# Designing a nanobody against a protein-L-isoaspartate O-methyltransferase

The surface this binder covers is built mostly from loops and strands, where aromatic rings, prolines and other nonpolar side chains lie among small polar residues and exposed backbone. It belongs to the protein-L-isoaspartate O-methyltransferase of a Micrarchaeota archaeon, and the binder is a nanobody of 126 residues.

Target sequence: MDSDAELVQQLLAGGWIRTERVKKAFLAVDRIFFVPEGARISAYEDYPMPIGYGQTISAPSVVAFMLEELDVQDGAKVLELGTGSGYNAALLSHLAGPKGKIVSVDIVPELTELAKNNLKKYGKAKNASLFSGDGSCGYDEEAPYDRIIVTAGMPYIEGHPLIKQLKADGKLIAPVGSRLHQDLILYSRGAYKKALPVMFVPLIGKCGFPRE

Starting nanobody: QVQLVESGGGLVQAGGSLRLSCAASGRTSSIYAVGWFRQAQGKEREFVATIFWRGGGTYYTNSVKGRFTISRDDATNTVYLQMNSLKPEDTAIYYCAALTVFTNQLPLKPEQMQYWGQGTQVTVSS

In silico complex, binder last:
Amino acid sequence: MDSDAELVQQLLAGGWIRTERVKKAFLAVDRIFFVPEGARISAYEDYPMPIGYGQTISAPSVVAFMLEELDVQDGAKVLELGTGSGYNAALLSHLAGPKGKIVSVDIVPELTELAKNNLKKYGKAKNASLFSGDGSCGYDEEAPYDRIIVTAGMPYIEGHPLIKQLKADGKLIAPVGSRLHQDLILYSRGAYKKALPVMFVPLIGKCGFPRE
Amino acid sequence: QVQLVESGGGLVQAGGSLRLSCAASGRTSSIYAVGWFRQAQGKEREFVATIFWRGGGTYYTNSVKGRFTISRDDATNTVYLQMNSLKPEDTAIYYCAALTVFTNQLPLKPEQMQYWGQGTQVTVSS
Repeated sequence: MDSDAELVQQLLAGGWIRTERVKKAFLAVDRIFFVPEGARISAYEDYPMPIGYGQTISAPSVVAFMLEELDVQDGAKVLELGTGSGYNAALLSHLAGPKGKIVSVDIVPELTELAKNNLKKYGKAKNASLFSGDGSCGYDEEAPYDRIIVTAGMPYIEGHPLIKQLKADGKLIAPVGSRLHQDLILYSRGAYKKALPVMFVPLIGKCGFPRE
Repeated sequence: QVQLVESGGGLVQAGGSLRLSCAASGRTSSIYAVGWFRQAQGKEREFVATIFWRGGGTYYTNSVKGRFTISRDDATNTVYLQMNSLKPEDTAIYYCAALTVFTNQLPLKPEQMQYWGQGTQVTVSS
């Protein structure tokens, strides 16, 4: 059974993958490298899976949805907040291509190490730089970015430092709301669009939510 | 709108088994996941197990892992919780609940759920 190819066909049939660029990225980035060894049988199923430290690898459908809305172009410089397993960083790396750059930040150092190990096994994400620390206010050292993606819930977006780190014609996608209830927000050129209601883990940090 | 109706609760001796059912109706195509939660007297409602509507992935709280199995009958939109090797500390009102939005949070929390059943009592005697 060709599980990665079957996953892509399911995402196409469900309308989650809509463009050839995102389709090729999902085909190129085998999800099996980014799931725990004990979960390999279910690697291609469309649901979130635990990866430790209170975190998950997100369901492939919501990953595809966010990448389609974000529209990462060849050569793009991309900031990701919430590295997790490194799966989305690998997809971003493929979409941005060798002339692009991925900066990915996770506050949990153990997840940064997990993601580095997964990307090493995957072997094709040389343009991804992973950092551990409080990324909730962004990563100004490499700003500005063509694209910003946040994979954890944020308490606000208007007036957020991330907006200042985005290029004038850039795009940002993030879950925005309370710790439990957010909407995915697409920001472009001063306009905010609500795309989907979601419930992502909270973005922990100075410009995010406090630790509990 | 989604409606959920639990059944299958009752009195059972320690070491015994019960199977709970949760029949889902209404806009069942909007369901992302169904979870079982339980509430013992004097305690807060806690997560037990979940099944995701697409793909059938399951997740269990540690105290029931290996003893409880969650499953779904696609034809009837009914979710089951097979409870084996029951202990007195499993005594609770068991609720099924439906989640209709994407989440990457696990375990599921009661506050995340959009629809609840009325609950069914499970009592495990020593």

Every structure here is a computed model, and every binding outcome is a prediction rather than a measurement.

At the start, the nanobody's CDR2 loop lies against target residues Asp46 to Pro50, while its CDR3 loop runs along target Leu196 to Val201. Each step makes two substitutions in the running best binder, and they are carried forward only if predicted binding improves.

1. Do p.Phe52Ile and p.Leu106Phe do anything to binding at all? Yes, they are predicted to weaken it. In CDR2, residue 52 leaves target Tyr47 and Pro48 for Trp16 and Asp46, and binder Arg54 loses its salt bridge to that aspartate. In CDR3, the new ring at 106 reaches target Tyr47 but gives up Pro48 and Thr56. Either change of shape may spoil the fit around that proline.

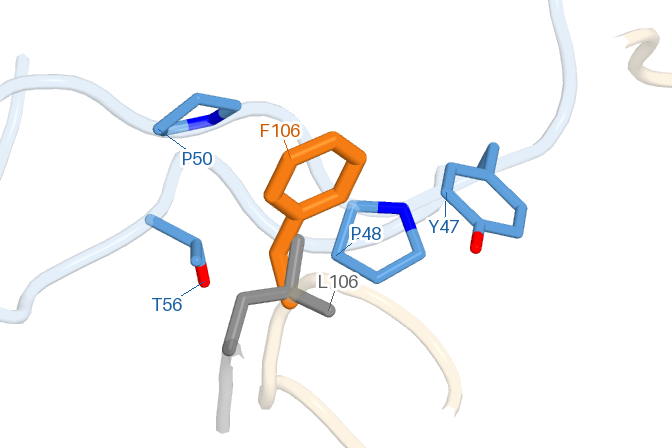
Binder p.Leu106Phe, with the old side chain gray, the new one orange, and target Tyr47, Pro48, Pro50 and Thr56 blue. The close-ups each come from a single predicted structure, whose polar contacts are dashed; some don't hold up in repeat predictions, and the text doesn't count them.

2. If p.Tyr32Arg and p.Phe102Asn were the only differences from the running best, would binding remain the same? Yes, roughly, according to the prediction. Tyr32 in CDR1 only grazes the target, and arginine finds no lasting partner. In CDR3, Asn102 loses target Trp16 and Leu196 but keeps Val62 and the backbone hydrogen bond with Met199, suggesting that the phenyl ring contributes little.

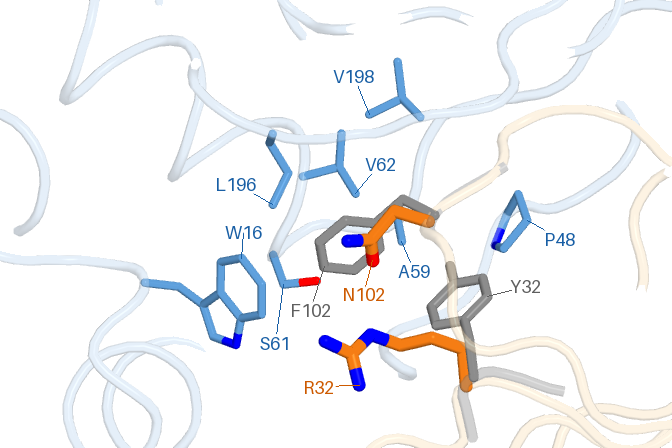
Binder p.Phe102Asn and p.Tyr32Arg with target Trp16, Pro48, Val62 and Leu196.

3. Suppose p.Phe52Met and p.Glu111Met are introduced: what happens to binding? It is expected to weaken. Met52 still rests on target Tyr47 and Pro48, and Met111 in CDR3 still meets target Leu180. Binder Arg54 loses its hydrogen bond to target Ser61, but that also happens in the neutral step 2, so the contacts leave this decline unexplained.

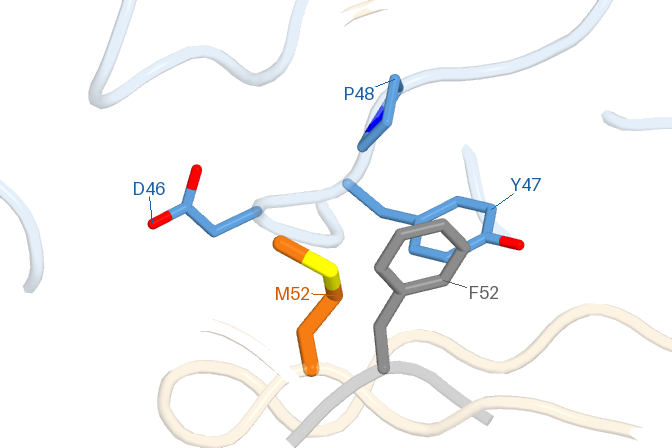
Binder p.Phe52Met beside target Asp46, Tyr47 and Pro48.

4. If the running best acquires p.Phe102Trp and p.Lys109Ser, which way does binding move? Probably nowhere, as the prediction stays about flat. Tryptophan keeps the old contacts, adds target Phe65 and Val198, and forms a hydrogen bond to target Ser61. Lys109 in CDR3 has only a glancing contact with target Leu180 to lose. Touching more of the target does not necessarily make a better design.

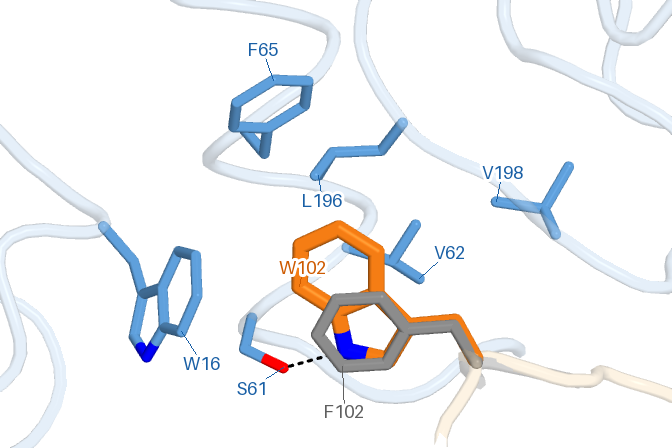
Binder p.Phe102Trp among target Trp16, Ser61, Val62, Phe65 and Val198.

5. Do p.Phe52Tyr and p.Phe102Tyr make any difference to binding? Yes, they strengthen it in the model, and both enter the running best. Tyr52 lies on target Tyr47 and Pro48 as phenylalanine does. Tyr102 trades target Trp16 and Leu196 for Ala59, Val198 and Phe200, and gains a hydrogen bond to the Ala59 backbone. A hydroxyl anchoring the ring is a plausible explanation, although the two substitutions are not tested separately.

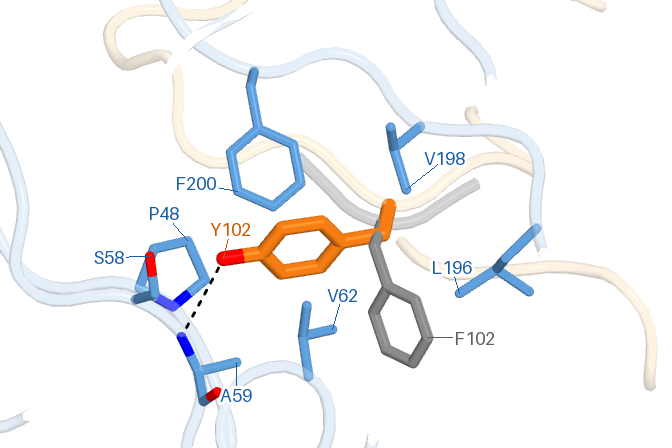
Binder p.Phe102Tyr with target Ala59, Val62, Val198 and Phe200.

6. With p.Tyr102Pro and p.Gln105Glu as the only changes, would binding stay the same? No, it is predicted to decrease. Pro102 still touches target Val198 but loses Ala59, Val62 and Phe200. Nearby in CDR3, Glu105 gives up both its packing against target Phe200 and its hydrogen bond to that backbone. Glutamine's amide can donate a hydrogen bond whereas a carboxylate cannot, which may account for part of the loss.

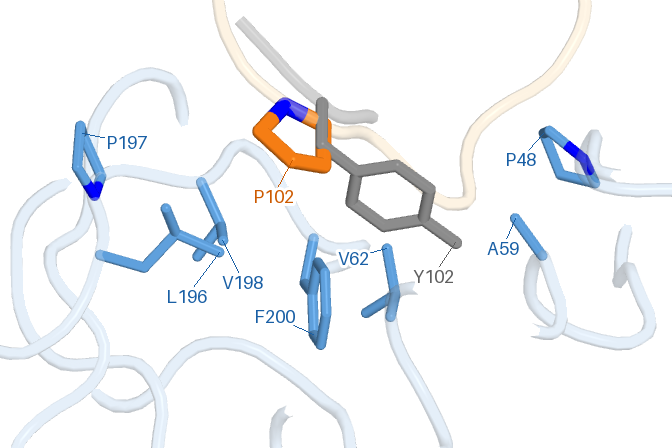
Binder p.Tyr102Pro with target Ala59, Val62, Val198 and Phe200.

7. Suppose the binder takes on p.Asn104Glu and p.Glu111Phe: what becomes of binding? The model has it weakening. Glu104 in CDR3 gains a hydrogen bond to target Ser58 but loses the one to the Val201 backbone. Its binder neighbours Thr103 and Gln105 also lose their bonds to target backbone, while Phe111 simply retains target Leu180. A longer, charged side chain at 104 may unsettle this part of the loop.

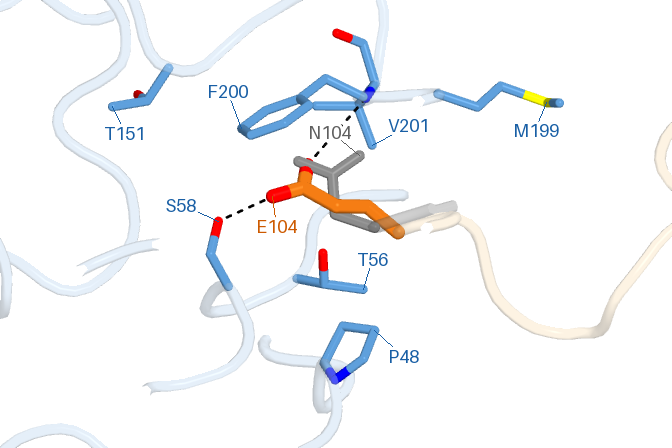
Binder p.Asn104Glu among target Thr56, Ser58, Phe200 and Val201.

8. In which direction would p.Val101Arg and p.Asn104Glu send binding? Downward, by the prediction. Arg101 in CDR3 keeps target Pro197 and Met199 but loses Val198. Glu104 again exchanges the target Val201 bond for one to Ser58, and binder Gln105 again lets go of target Phe200. The same pattern with a different partner casts suspicion on the glutamate, without clearing the arginine.

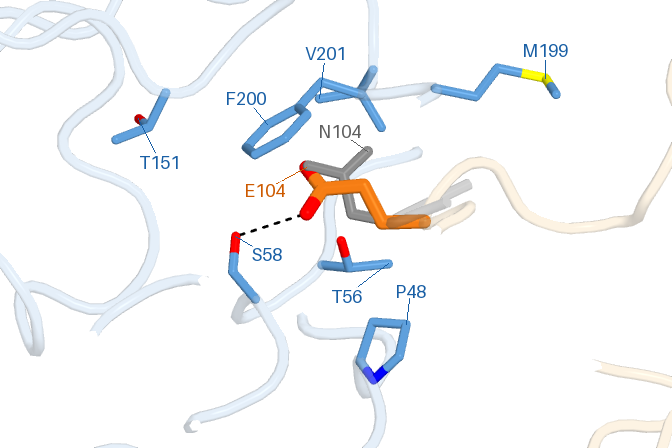
Binder p.Asn104Glu with target Ser58, Met199, Phe200 and Val201.

9. Do p.Thr103Phe and p.Asn104Leu affect binding at all? Yes, predicted binding falls sharply. In the running best, these CDR3 side chains form hydrogen bonds to the backbone of target Met199 and Val201, respectively. Neither nonpolar replacement could do that job. The variant cannot be placed reliably on the target, however, so there are no new contacts against which to check this explanation.

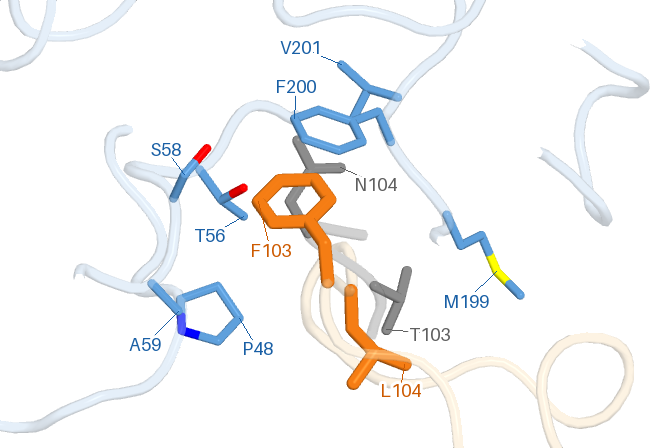
Binder p.Asn104Leu and p.Thr103Phe, drawn with target Thr56, Met199, Phe200 and Val201.

10. If only p.Tyr52Ile and p.Tyr102Phe were changed, would binding hold steady? No, it is expected to drop a long way. As in step 1, Ile52 leaves target Tyr47 and Pro48 for Trp16 and Asp46. Phe102, lacking the hydroxyl, loses the bond to target Ala59 and returns to Trp16 and Leu196. The whole nanobody settles differently, perhaps because two anchoring points go at once.

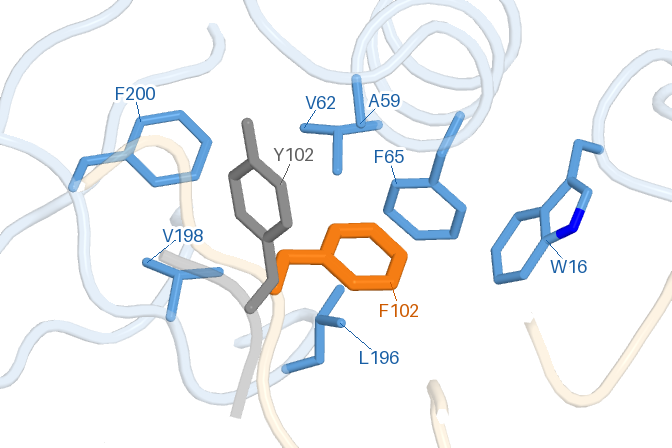
Binder p.Tyr102Phe with target Trp16, Ala59, Val62, Phe65 and Leu196.

11. Suppose p.Tyr52Phe and p.Asn104Leu are introduced: how does binding respond? It weakens greatly in the prediction. Phe52 preserves the contacts with target Tyr47 and Pro48. Leu104 keeps its main-chain hydrogen bonds and adds packing against target Pro48 and Ser58, but loses the bond to Val201. The likely lesson is that nonpolar bulk substitutes poorly for a polar group facing target backbone.

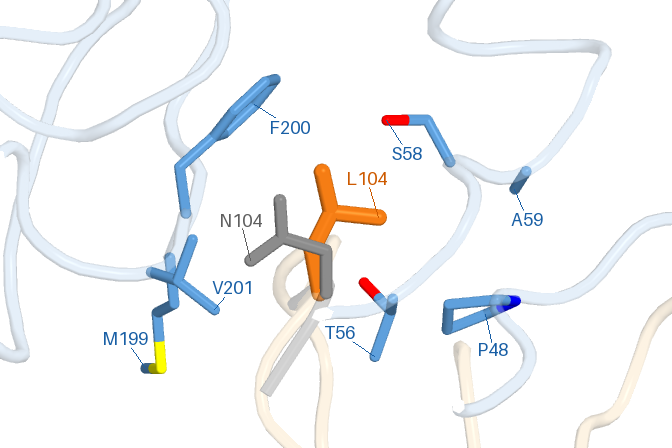
Binder p.Asn104Leu among target Pro48, Ser58, Phe200 and Val201.

12. Where does binding go if the running best acquires p.Tyr52Met and p.Thr103Ile? Down, in the model. Met52 holds target Tyr47 but loses Pro48. Isoleucine is branched like threonine and still lies against target Met199, but it has no hydroxyl to bond to that residue's backbone. Binder Leu106 also slips off target Thr56, and any of these losses could contribute.

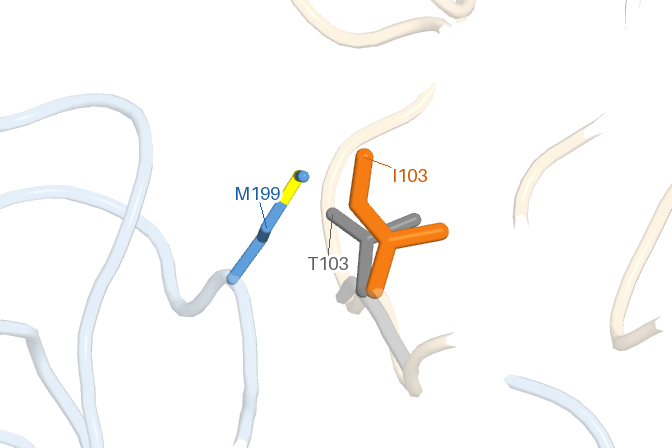
Binder p.Thr103Ile beside target Met199.

13. Do p.Tyr32Arg and p.Tyr102Asp do anything to binding? Yes, they are predicted to weaken it. Position 32 loses only faint contacts. Asp102 keeps target Val62 but loses Ala59, Val198 and Phe200, and binder Asn104 loses its backbone bond with target Met199. A short, charged side chain probably cannot span the site as tyrosine does, and may be costly to bury among nonpolar neighbours.

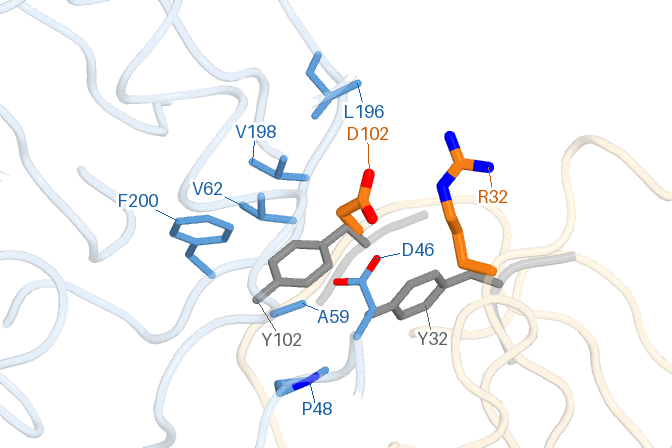
Binder p.Tyr102Asp and p.Tyr32Arg with target Asp46, Ala59, Val62 and Phe200.

14. Were p.Tyr52Trp and p.Asn104Ser the only differences, would binding remain the same? Yes, the prediction is about level, so neither is kept at this step. Tryptophan offers target Tyr47 and Pro48 another aromatic face. Ser104 gives up packing against target Phe200 but preserves the hydrogen bonds with Thr56, Met199 and Val201, suggesting that a small hydroxyl can stand in for the amide.

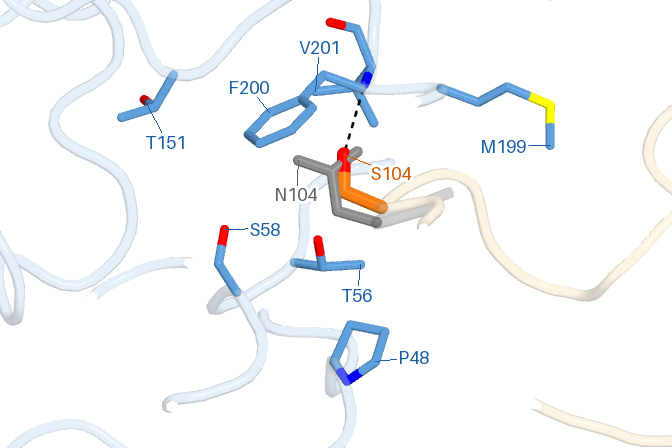
Binder p.Asn104Ser with target Thr56, Met199, Phe200 and Val201.

15. Suppose the binder receives p.Tyr52Phe and p.Tyr59Phe: what happens to binding? Little change is expected. Both CDR2 rings keep their partners, target Tyr47 and Pro48 for Phe52 and target Pro50 for Phe59, which also reaches Tyr47. Neither hydroxyl appears essential. That points, indirectly, toward binder Tyr102 for the gain in step 5 and binder Leu104 for the loss in step 11.

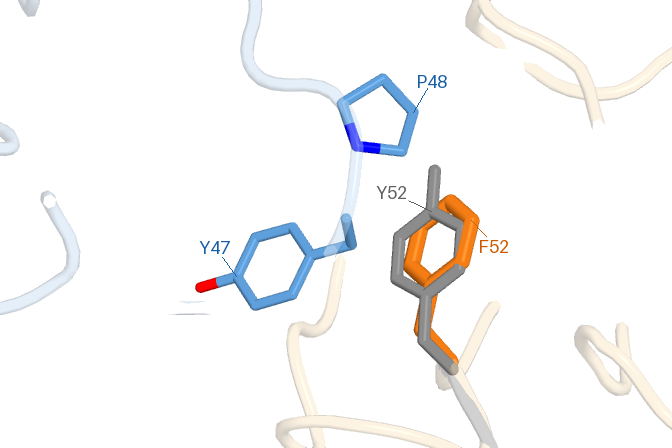
Binder p.Tyr52Phe beside target Tyr47 and Pro48.

16. If the running best acquires p.Tyr59Glu and p.Asn104Ser, which way does binding move? Upward, by the prediction, and both are carried forward. Glu59 only brushes target Pro50, where tyrosine packs, and Ser104 retains asparagine's hydrogen bonds. Binder Tyr102 and Leu106 now meet target Pro48, and binder Gln105 bonds to the backbone of target Arg179. Much of this also appears in the neutral step 14, though the Leu106 contact does not. The loop may sit more snugly, but neither substitution can take the credit alone.

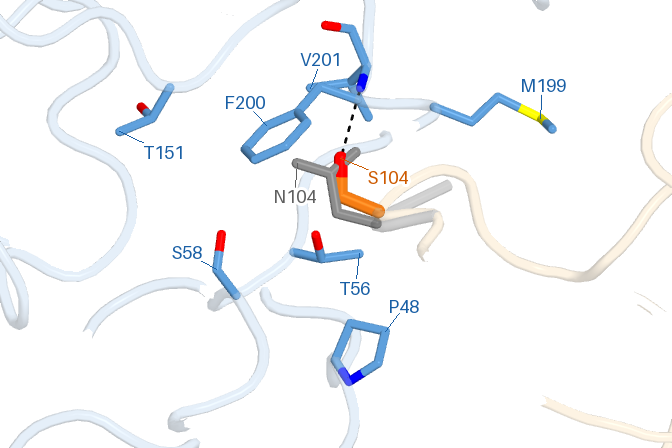
Binder p.Asn104Ser among target Pro48, Thr56, Met199 and Val201.

17. Do p.Ser104Arg and p.Leu106Val change binding at all? Yes, they weaken it severely in the model. Arg104 gains hydrogen bonds to target Thr56, Ser58 and Thr151 but loses the one to Val201, and the shorter Val106 no longer reaches target Pro48. The new bonds presumably cannot repay those losses and the cost of housing a large, charged side chain.

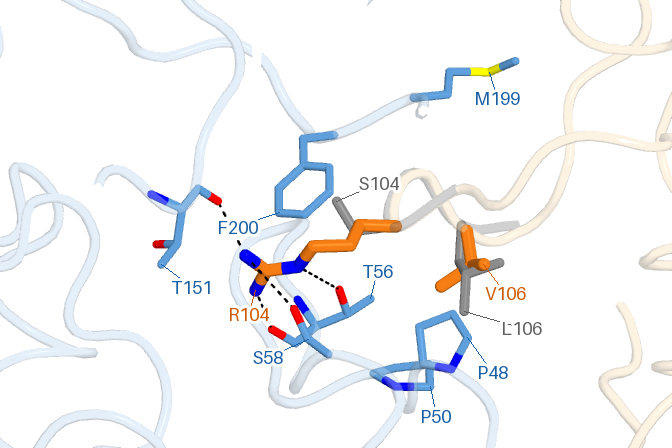
Binder p.Ser104Arg and p.Leu106Val with target Pro48, Pro50, Thr56, Ser58 and Thr151.

The best design overall comes from step 16. It carries p.Phe52Tyr, p.Tyr59Glu, p.Phe102Tyr and p.Asn104Ser, is predicted to bind better than the starting nanobody, and has a confidently modelled interface.

Final nanobody: QVQLVESGGGLVQAGGSLRLSCAASGRTSSIYAVGWFRQAQGKEREFVATIYWRGGGTEYTNSVKGRFTISRDDATNTVYLQMNSLKPEDTAIYYCAALTVYTSQLPLKPEQMQYWGQGTQVTVSS

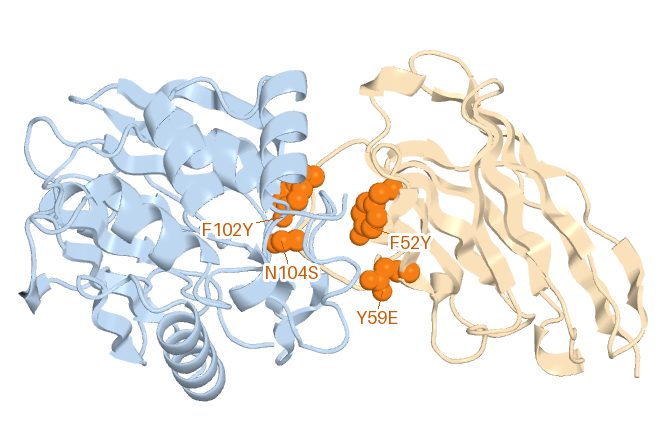
The final complex, with the target pale blue, the binder pale orange and the side chains that differ from the start as orange spheres.

What, then, does this target want from a binder? Because substitutions come in pairs, each preference is an inference, but the predictions favor a CDR3 whose residues 102 to 105 form hydrogen bonds along the backbone of target Met199 to Val201. They favor tyrosine at binder 102, with its ring against target Val62, Val198 and Phe200 and its hydroxyl reaching Ala59. At binder 104 they favor a small, neutral, polar side chain, serine or asparagine, that bonds to target Val201. Binder Thr103 and Gln105 are worth keeping for their bonds to backbone, and Leu106 for its fit against target Pro48, Pro50 and Thr56.

In CDR2, the predictions favor an aromatic ring at 52 over target Tyr47 and Pro48, whereas binder 59 can do without one. They disfavor designs with isoleucine or methionine at 52, proline or aspartate at 102, nonpolar residues at 103, and glutamate, leucine or arginine at 104, even when those side chains bring new contacts.